Editing a nanobody against a DUF6221 family protein

A tryptophan was the most distinctive residue of the site, set in a patch of strands and loops otherwise rich in acidic side chains. The target was a DUF6221 family protein from Streptomycetaceae, possibly a single domain of it, and the binder was a nanobody. All structures and changes in binding described here were computed, and none was confirmed by measurement.

Target sequence: MTADLVAFLRARLDDSHAALIRYRDGHDGPCLNMPGQRPEDYDEYDSCYLHIETAGATPYRDVAFGLADIDAKRRILDLHHAELVEVTNADGDERSGRWCSECDGEQFPCQTLRLLAVPHAGHPEWRSEWRP

Starting nanobody: QVQLQESGGGLVQAGGSLRLSCAASGSIADAKYAGWYRQAPGKQREFVAISRPRGLRYAGSVKGRFTISRDNAKNTVYLQMNSLEPEDTAVYYCNVRIGRKLYWGQGTQVTVSA

Folding the sequences together gives this model.
């Protein structure tokens, strides 16, 4: 369960990053007009078929902001990793468990990771046990 | 190896107060954190409060009513519980994290009557 959530989140960030790069880099040369566009609208983002097509694949319109947002979320994933902890119950029973490295007192995956996954609840690989 | 023993539970009327103690058999001065959790009948164990070097954290349902503290000289963690409600009825457990080891106590029963 726990390893799957981090892998899922990393994959979603990689998808977002690739889509944003395609939007940024869309094409070389002048923008392509869409059917019915006037000549004076050529070479504009909102009339370019290539930009319109790639814009639907990313929630970001500001490339610099989007890259920074993705980078920040990747750094949050790196901060919240599983630590192996030896848990000793009062009767002396010992078991290994996975606890969040940054969220003292929380098992892994922590609420921070679960919250990062909320926007992806519609994805086919989403699992309901990840709900915060 | 550290052993934890909770005490201070009991029966109290709504609106009352209790102070729980969690005595450790060894030093807790280097603990990464120490905390309190509770488990009501038929429910999962839930977070109540945690003490760590960076600060204190409380569950929303107990904020303003409960206070965690610790006395490193006595190797003891406390939970002061004020304005108790019937919904606070549970077995209360303490834990202490030292390095990669996490120790739990056996729990103390708190029962709050209407």
């Amino acid at each position: 369960m726990t390893a799957d959530l981090v892998a899922f989140l990393r994959a979603r960030l990689d998808d977002s990053h690739a889509a944003l790069i395609r939007y940024r880099d869309g094409h070389d040369g002048p923008c392509l007009n869409m059917p019915g566009q006037r000549p004076e609208d050529y070479d504009e983002y909102d009339s370019c078929y290539l930009h319109i097509e790639t814009a639907g694949a990313t929630p970001y319109r500001d490339v610099a902001f989007g890259l920074a947002d993705i980078d920040a979320k990747r750094r949050i994933l790196d901060l919240h990793h599983a630590e192996l902890v030896e848990v000793t119950n009062a009767d002396g029973d010992e078991r290994s468990g996975r606890w969040c490295s940054e969220c003292d007192g929380e098992q892994f995956p922590c609420q921070t990771l679960r919250l990062l996954a909320v926007p992806h609840a519609g994805h086919p690989e989403w699992r309901s046990e990840w709900r915060p | 190896q550290v052993q934890l023993q909770e005490s201070g539970g009991g029966l109290v009327q709504a609106g009352g107060s209790l102070r729980l103690s969690c005595a450790a058999s060894g030093s807790i001065a280097d603990a990464k954190y120490a905390g309190w959790y509770r488990q009501a009948p038929g429910k999962q164990r839930e977070f109540v409060a945690i003490s760590r070097p960076r600060g204190l954290r409380y569950a929303g349902s107990v904020k303003g009513r409960f206070t965690i503290s610790r006395d490193n000289a006595k190797n003891t963690v406390y939970l002061q519980m004020n304005s108790l409600e019937p919904e606070d009825t549970a077995v209360y457990y303490c834990n202490v994290r030292i390095g990669r080891k996490l120790y739990w106590g056996q729990g103390t029963q708190v029962t709050v009557s209407a």

Numbering runs sequentially along each chain, without an antibody scheme, and edits always refer to the binder. In the starting model, CDR3 and the adjoining framework ran alongside the target's E86 to A90, making backbone hydrogen bonds, while CDR1 and CDR2 met the target loop around D104. Each candidate was built on the working design, the best one up to that point.

1. The first candidate carried R97L+R100K, both in CDR3. R97 had formed a salt bridge with the target's E83 and rested against its V85, while R100 had made a backbone hydrogen bond with its E86. Predicted affinity fell sharply, and the starting sequence remained the working design. No reliable binding mode emerged. Lysine keeps both the charge and the backbone groups of arginine, whereas leucine cannot pair with a carboxylate, so R97L seemed the likelier cause.

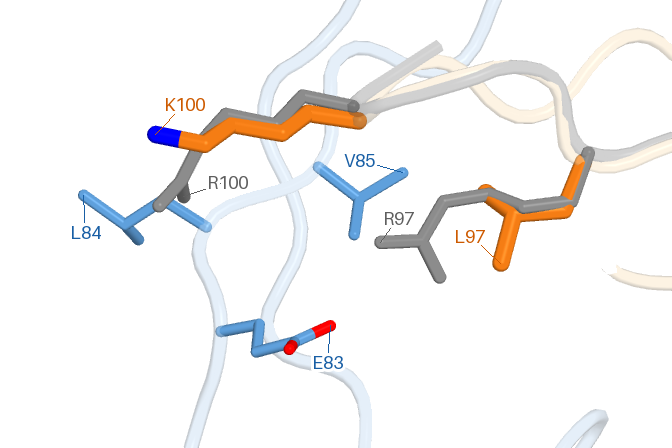
R97L+R100K laid onto the earlier pose near target E83, L84 and V85, with old side chains gray, new ones orange and target residues blue. In every panel, a dashed line is a polar contact in that particular model; a bond that most other predictions lack is treated as absent in the text.

2. In R57E+L102S, the CDR2 arginine had hydrogen-bonded to the backbone of the target's D104. The CDR3 leucine had lain against the target's V87 and W99, its backbone bonded to target E86 and T88. This binder was predicted to grip far worse and was dropped. The model could not place it with confidence. Either edit could have been responsible, since one brought negative charge to an acidic loop and the other left a small polar group facing a hydrophobic patch.

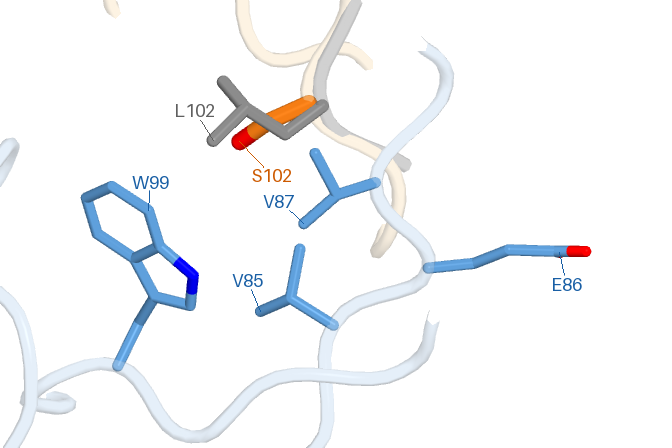
L102S laid onto the earlier pose beside target V85, E86, V87 and W99.

3. Next came P53R+K101H. P53 in CDR2 had no persistent contact, and K101 in CDR3 had formed a salt bridge with the target's E86. The model suggested enhanced recognition, and this became the working design. H101 lay against target E86 without the salt bridge, and R53 found no lasting partner. The contacts did not explain the gain, though added positive charge near the acidic loop, or a reshaped CDR2, may have helped. In this design the binder's R54 engaged target E102, its R57 paired with target E106, and its K32 reached target D104.

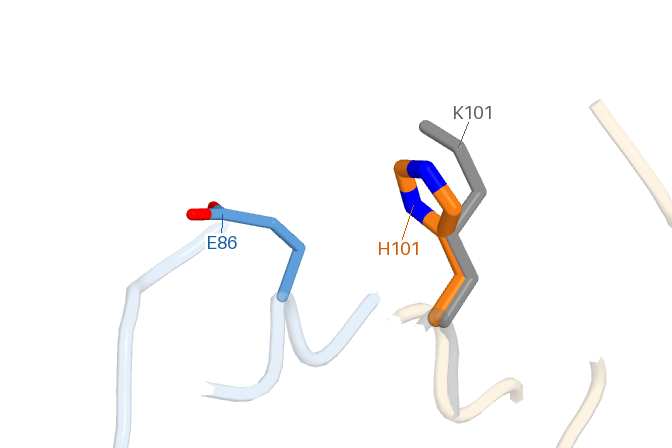
K101H beside target E86.

4. R54K+L102G changed the arginine that held the target's E102 through both side chain and backbone, and the leucine that covered target V87 and W99. Against the working design, it was predicted to bind far worse and was set aside. Its position on the target was uncertain. Lysine preserved the charge, but glycine removed the hydrophobic side chain and probably loosened the backbone, making L102G the stronger suspect.

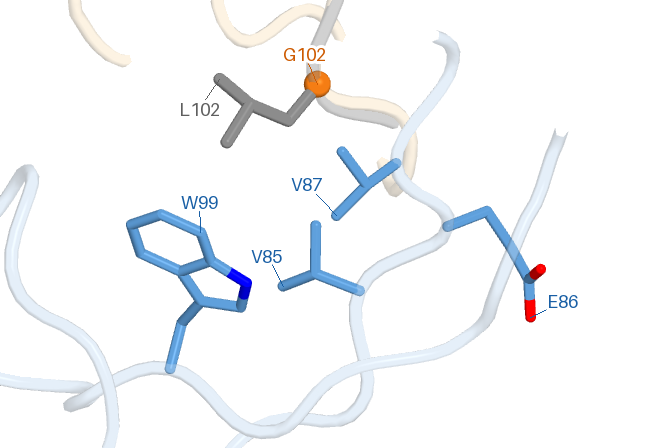
L102G laid onto the earlier pose near target V85, E86, V87 and W99.

5. R100I+L102I altered two residues whose backbones bonded to the target strand at E86, with L102 also touching target V87 and W99. Predicted binding showed no clear movement, and the working design stayed. The backbone bonds survived at both positions. I102 still met target V87 and W99 and also reached target V85, which the binder's R97 no longer touched. Isoleucine apparently supplied suitable hydrophobic bulk, and position 100 did not seem to need a charge.

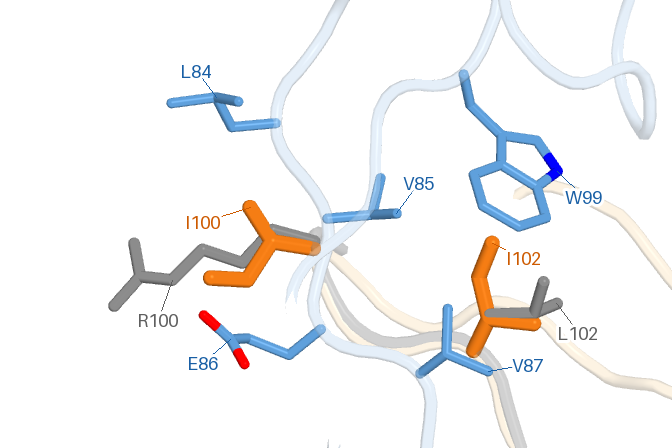
R100I+L102I with target L84, V85, E86, V87 and W99.

6. L102K+Y103W replaced the leucine over the target's V87 and W99 and the neighbouring tyrosine, which had leaned on target T88. The variant's computed affinity decreased steeply, and it was discarded. No dependable complex was obtained. A charged amine would be costly to bury against valine and tryptophan, although the larger ring at 103 may also have fitted poorly.

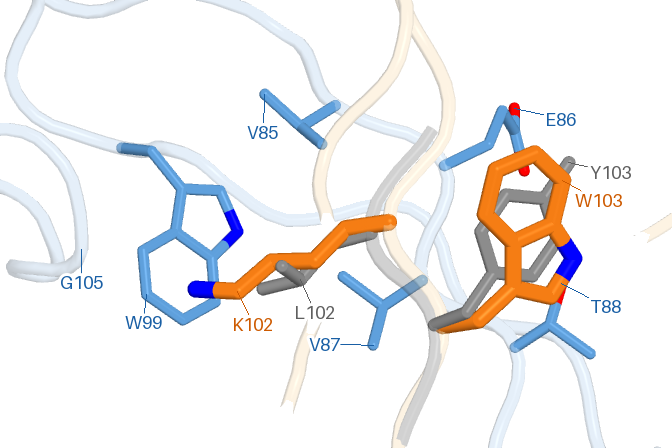
L102K+Y103W with target V85, E86, V87, T88, W99 and G105.

7. In I50T+R100K, the CDR2 isoleucine had rested against the target's D104, and R100 had bonded to the backbone of target E86. The predicted grip was worse, so neither edit was kept. K100 preserved the backbone bond, but T50 had no consistent contact with the target. The smaller, more polar threonine probably left the loop less well supported. That a complex still formed with K100 also strengthened the suspicion of R97L in candidate 1.

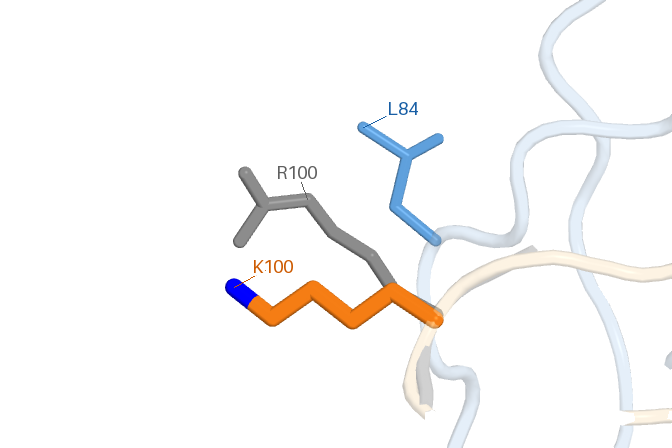
R100K near target L84.

8. L102F+Y103H put new rings in place of the leucine touching the target's V87 and W99 and the tyrosine touching its T88. The model suggested severely hindered recognition, and the working design was unchanged. There was no trustworthy pose to inspect. Phenylalanine is hydrophobic, but its rigid ring may have been too large for the space beside target W99. A cost from the histidine could not be excluded.

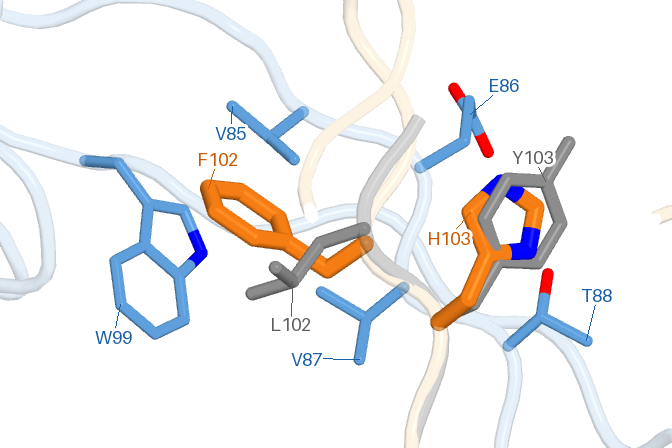
L102F+Y103H laid onto the earlier pose with target V85, E86, V87, T88 and W99.

9. Y33R+L102M involved the CDR1 tyrosine that lay across the target's D104 and G105, along with the leucine at target V87 and W99. Compared with the working design, it was expected to bind much worse and went no further. The model settled on no convincing arrangement. Arginine suited the loop's charge but may have missed the flat contact a ring provides. Flexible methionine may likewise have been a poor substitute for a branched side chain.

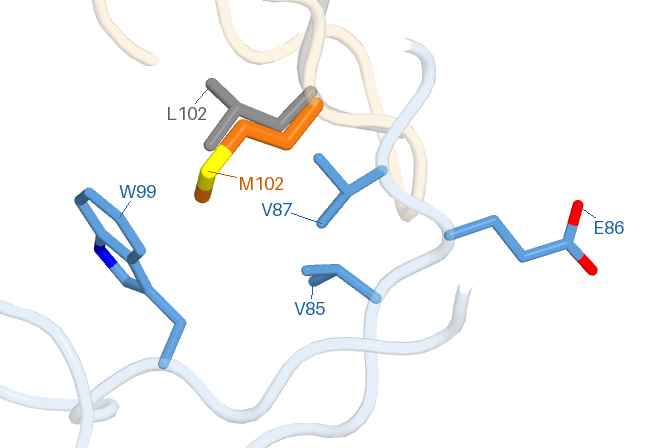
L102M among target V85, E86, V87 and W99.

10. H101K+L102A restored the original lysine where histidine had touched the target's E86, and shortened the leucine facing target V87 and W99. Predicted binding went steeply downward, and the pair was rejected. The complex was no longer well defined. Lysine at 101 had been compatible with the starting interface, so the alanine, probably too short to cover the hydrophobic patch, was the more plausible cause.

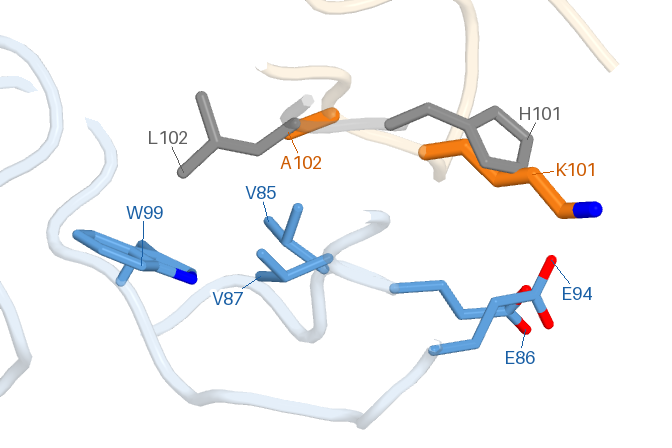
H101K+L102A with target V85, E86, V87, E94 and W99.

11. R57S+R97F exchanged two arginines, R57 paired with the target's E106, and R97 paired with its E83 while touching its V85. The variant's predicted affinity dropped greatly, and it was not kept. No pose could be trusted. Neither serine nor phenylalanine can form a salt bridge, so the binder presumably lost anchors on both the loop and the strand, in unknown proportion.

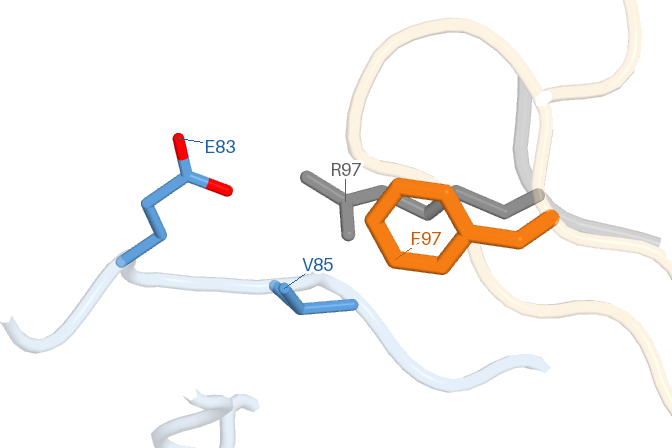
R97F beside target E83 and V85.

12. R54Y+H101W placed large aromatics where R54 had held the target's E102 and H101 had touched its E86. With these edits the modelled grip was far weaker, and the working design stood. The binder's placement was unresolved. Tyrosine gave up the charge that complemented target E102, and tryptophan may have crowded the paired backbones.

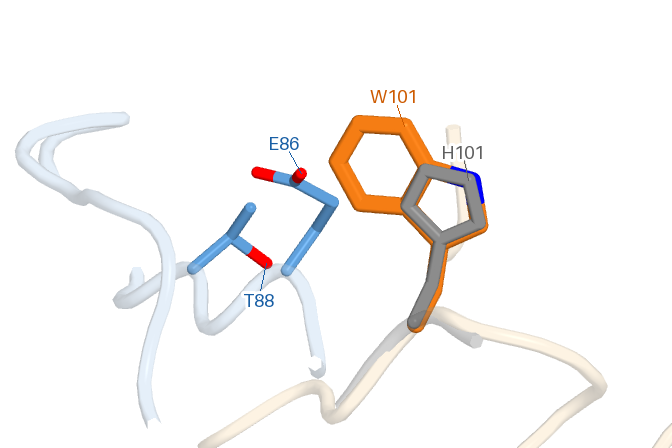
H101W near target E86 and T88.

13. In R57L+R100Q, R57 had formed the salt bridge to the target's E106 and R100 the backbone bond to its E86. The model suggested much poorer recognition, and the candidate was dropped. It yielded no credible complex. Position 100 had already accepted isoleucine and lysine with its bond intact, which pointed toward R57L, a side chain offering neither charge nor hydrogen bonds to the acidic loop.

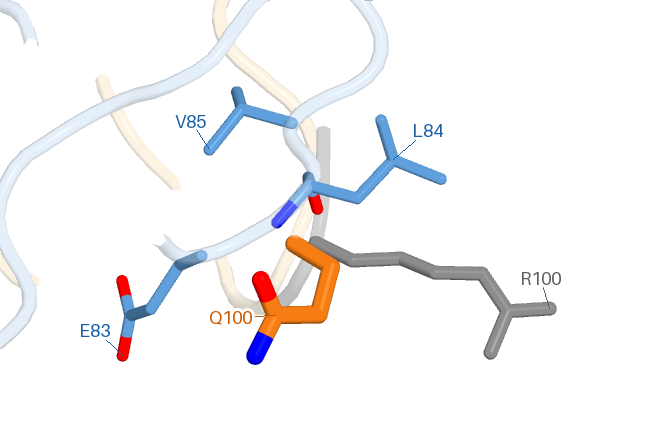
R100Q near target E83, L84 and V85.

14. K32T+I50S changed a CDR1 lysine that bridged to the target's E83 and D104, and the isoleucine that also rested on target D104. It was predicted to bind far worse than the working design, which was retained. No secure binding mode remained. Both replacements were short and neutral, so the target loop probably lost a charge partner and a supporting surface together.

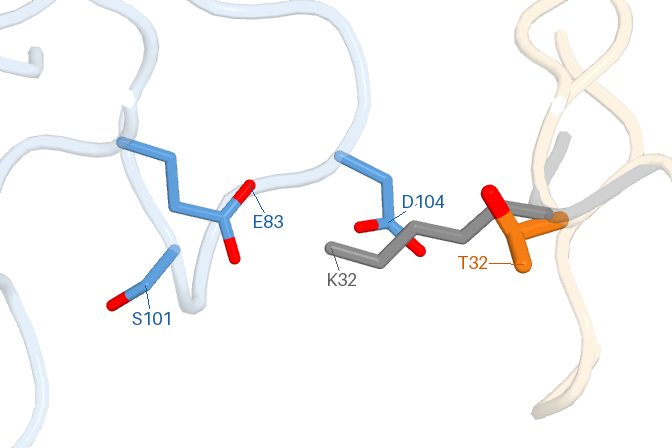
K32T laid onto the earlier pose near target E83, S101 and D104.

15. R54K+Y103F altered the arginine bound to the side chain and backbone of the target's E102, and the tyrosine against its T88. Computed binding stayed about level, so the working design was not replaced. K54 kept the salt bridge without the backbone hydrogen bond, and F103 still touched target T88. A positive charge and a six-membered ring appeared sufficient at these positions, which also implicated L102G in candidate 4.

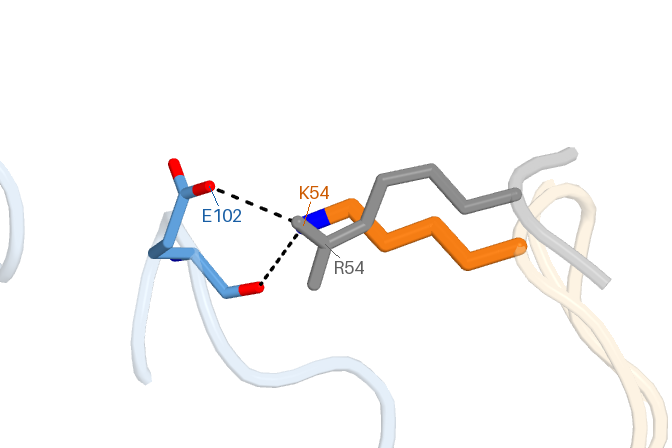
R54K beside target E102.

16. R100M+L102G edited both residues bonded to the backbone of the target's E86, including the leucine over target V87 and W99. Predicted affinity decreased heavily, and the variant was discarded. Its pose was indeterminate. Methionine could in principle have kept the backbone bond at 100, so glycine at 102, as in candidate 4, offered the simpler explanation.

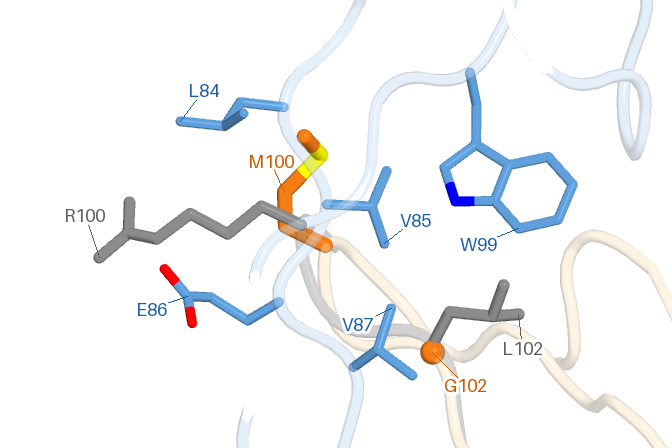
R100M+L102G with target L84, V85, E86, V87 and W99.

17. In R52G+R100L, the CDR2 arginine had pressed against the target's D104, and R100 had bonded to the backbone of its E86. This binder was predicted to grip better and became the working design. L100 kept the backbone bond and added a side-chain contact with target E83, while G52 only grazed target D104. The binder's R57 regained its hydrogen bond to that aspartate's backbone, and K32 lost its salt bridge to the same residue. Leucine's extra contact or more room around the loop might have accounted for the gain, but neither edit was tested alone.

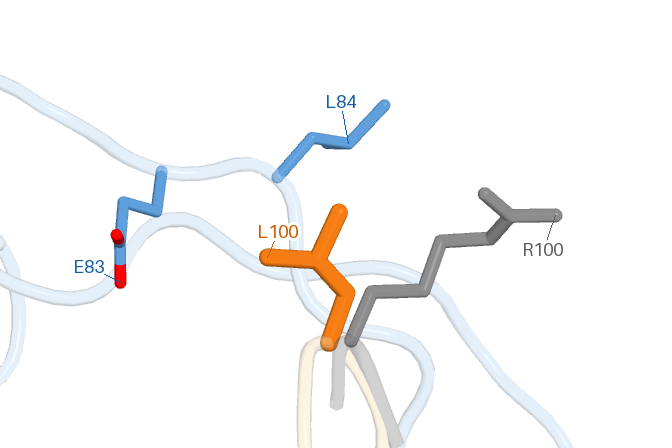
R100L beside target E83 and L84.

18. Y33E+R97V replaced the tyrosine over the target's D104 and G105 and the arginine engaging its E83 and V85. The model suggested greatly impaired recognition, and the working design was kept. No reliable complex was found. Glutamate would be expected to repel target D104, and valine could not pair with target E83, so both edits were plausible liabilities.

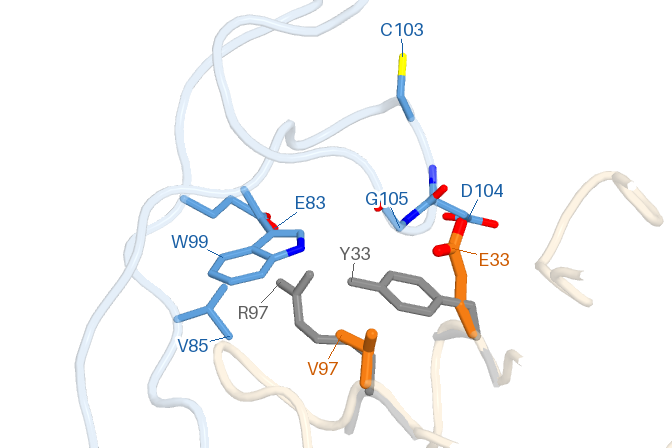
Y33E+R97V laid onto the earlier pose with target E83, V85, W99, C103, D104 and G105.

The best design overall was candidate 17, carrying R52G+P53R+R100L+K101H. It was predicted to bind far better than the starting nanobody, with a confidently modelled interface.

Final sequence: QVQLQESGGGLVQAGGSLRLSCAASGSIADAKYAGWYRQAPGKQREFVAISGRRGLRYAGSVKGRFTISRDNAKNTVYLQMNSLEPEDTAVYYCNVRIGLHLYWGQGTQVTVSA

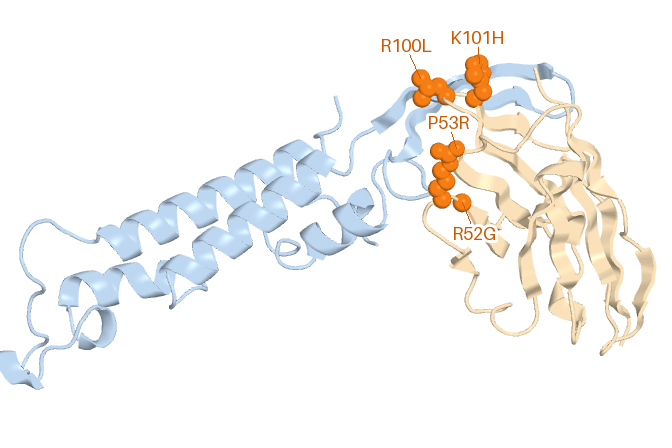
The final complex, with the target pale blue, the binder pale orange and side chains that differ from the start shown as orange spheres.

The predictions favored a binder whose backbone at 100, 102 and 104 paired with the target strand at E86 and T88. Binder position 102, over target V87 and W99, wanted leucine or isoleucine. Every candidate with a smaller, polar, charged, aromatic or unbranched residue there fared far worse, though always alongside a second edit. Position 100 was more permissive, with leucine in the best design. Histidine served at 101, and tyrosine or phenylalanine at 103.

Around that core, the predictions favored positive charges facing the target's acids: binder K32 and R97 at target E83, arginine or lysine at binder 54 for target E102, and binder R57 on the target loop from D104 to E106. The binder's Y33 and I50 supplied the ring and hydrophobic bulk against that loop. Not every charge was needed, since the best design did without the binder's R52, R100 and K101. The changes to avoid, by these predictions, were removing the arginine at 57 or 97, shrinking I50, replacing Y33 with a charged residue, and bringing acidic side chains toward an already acidic site.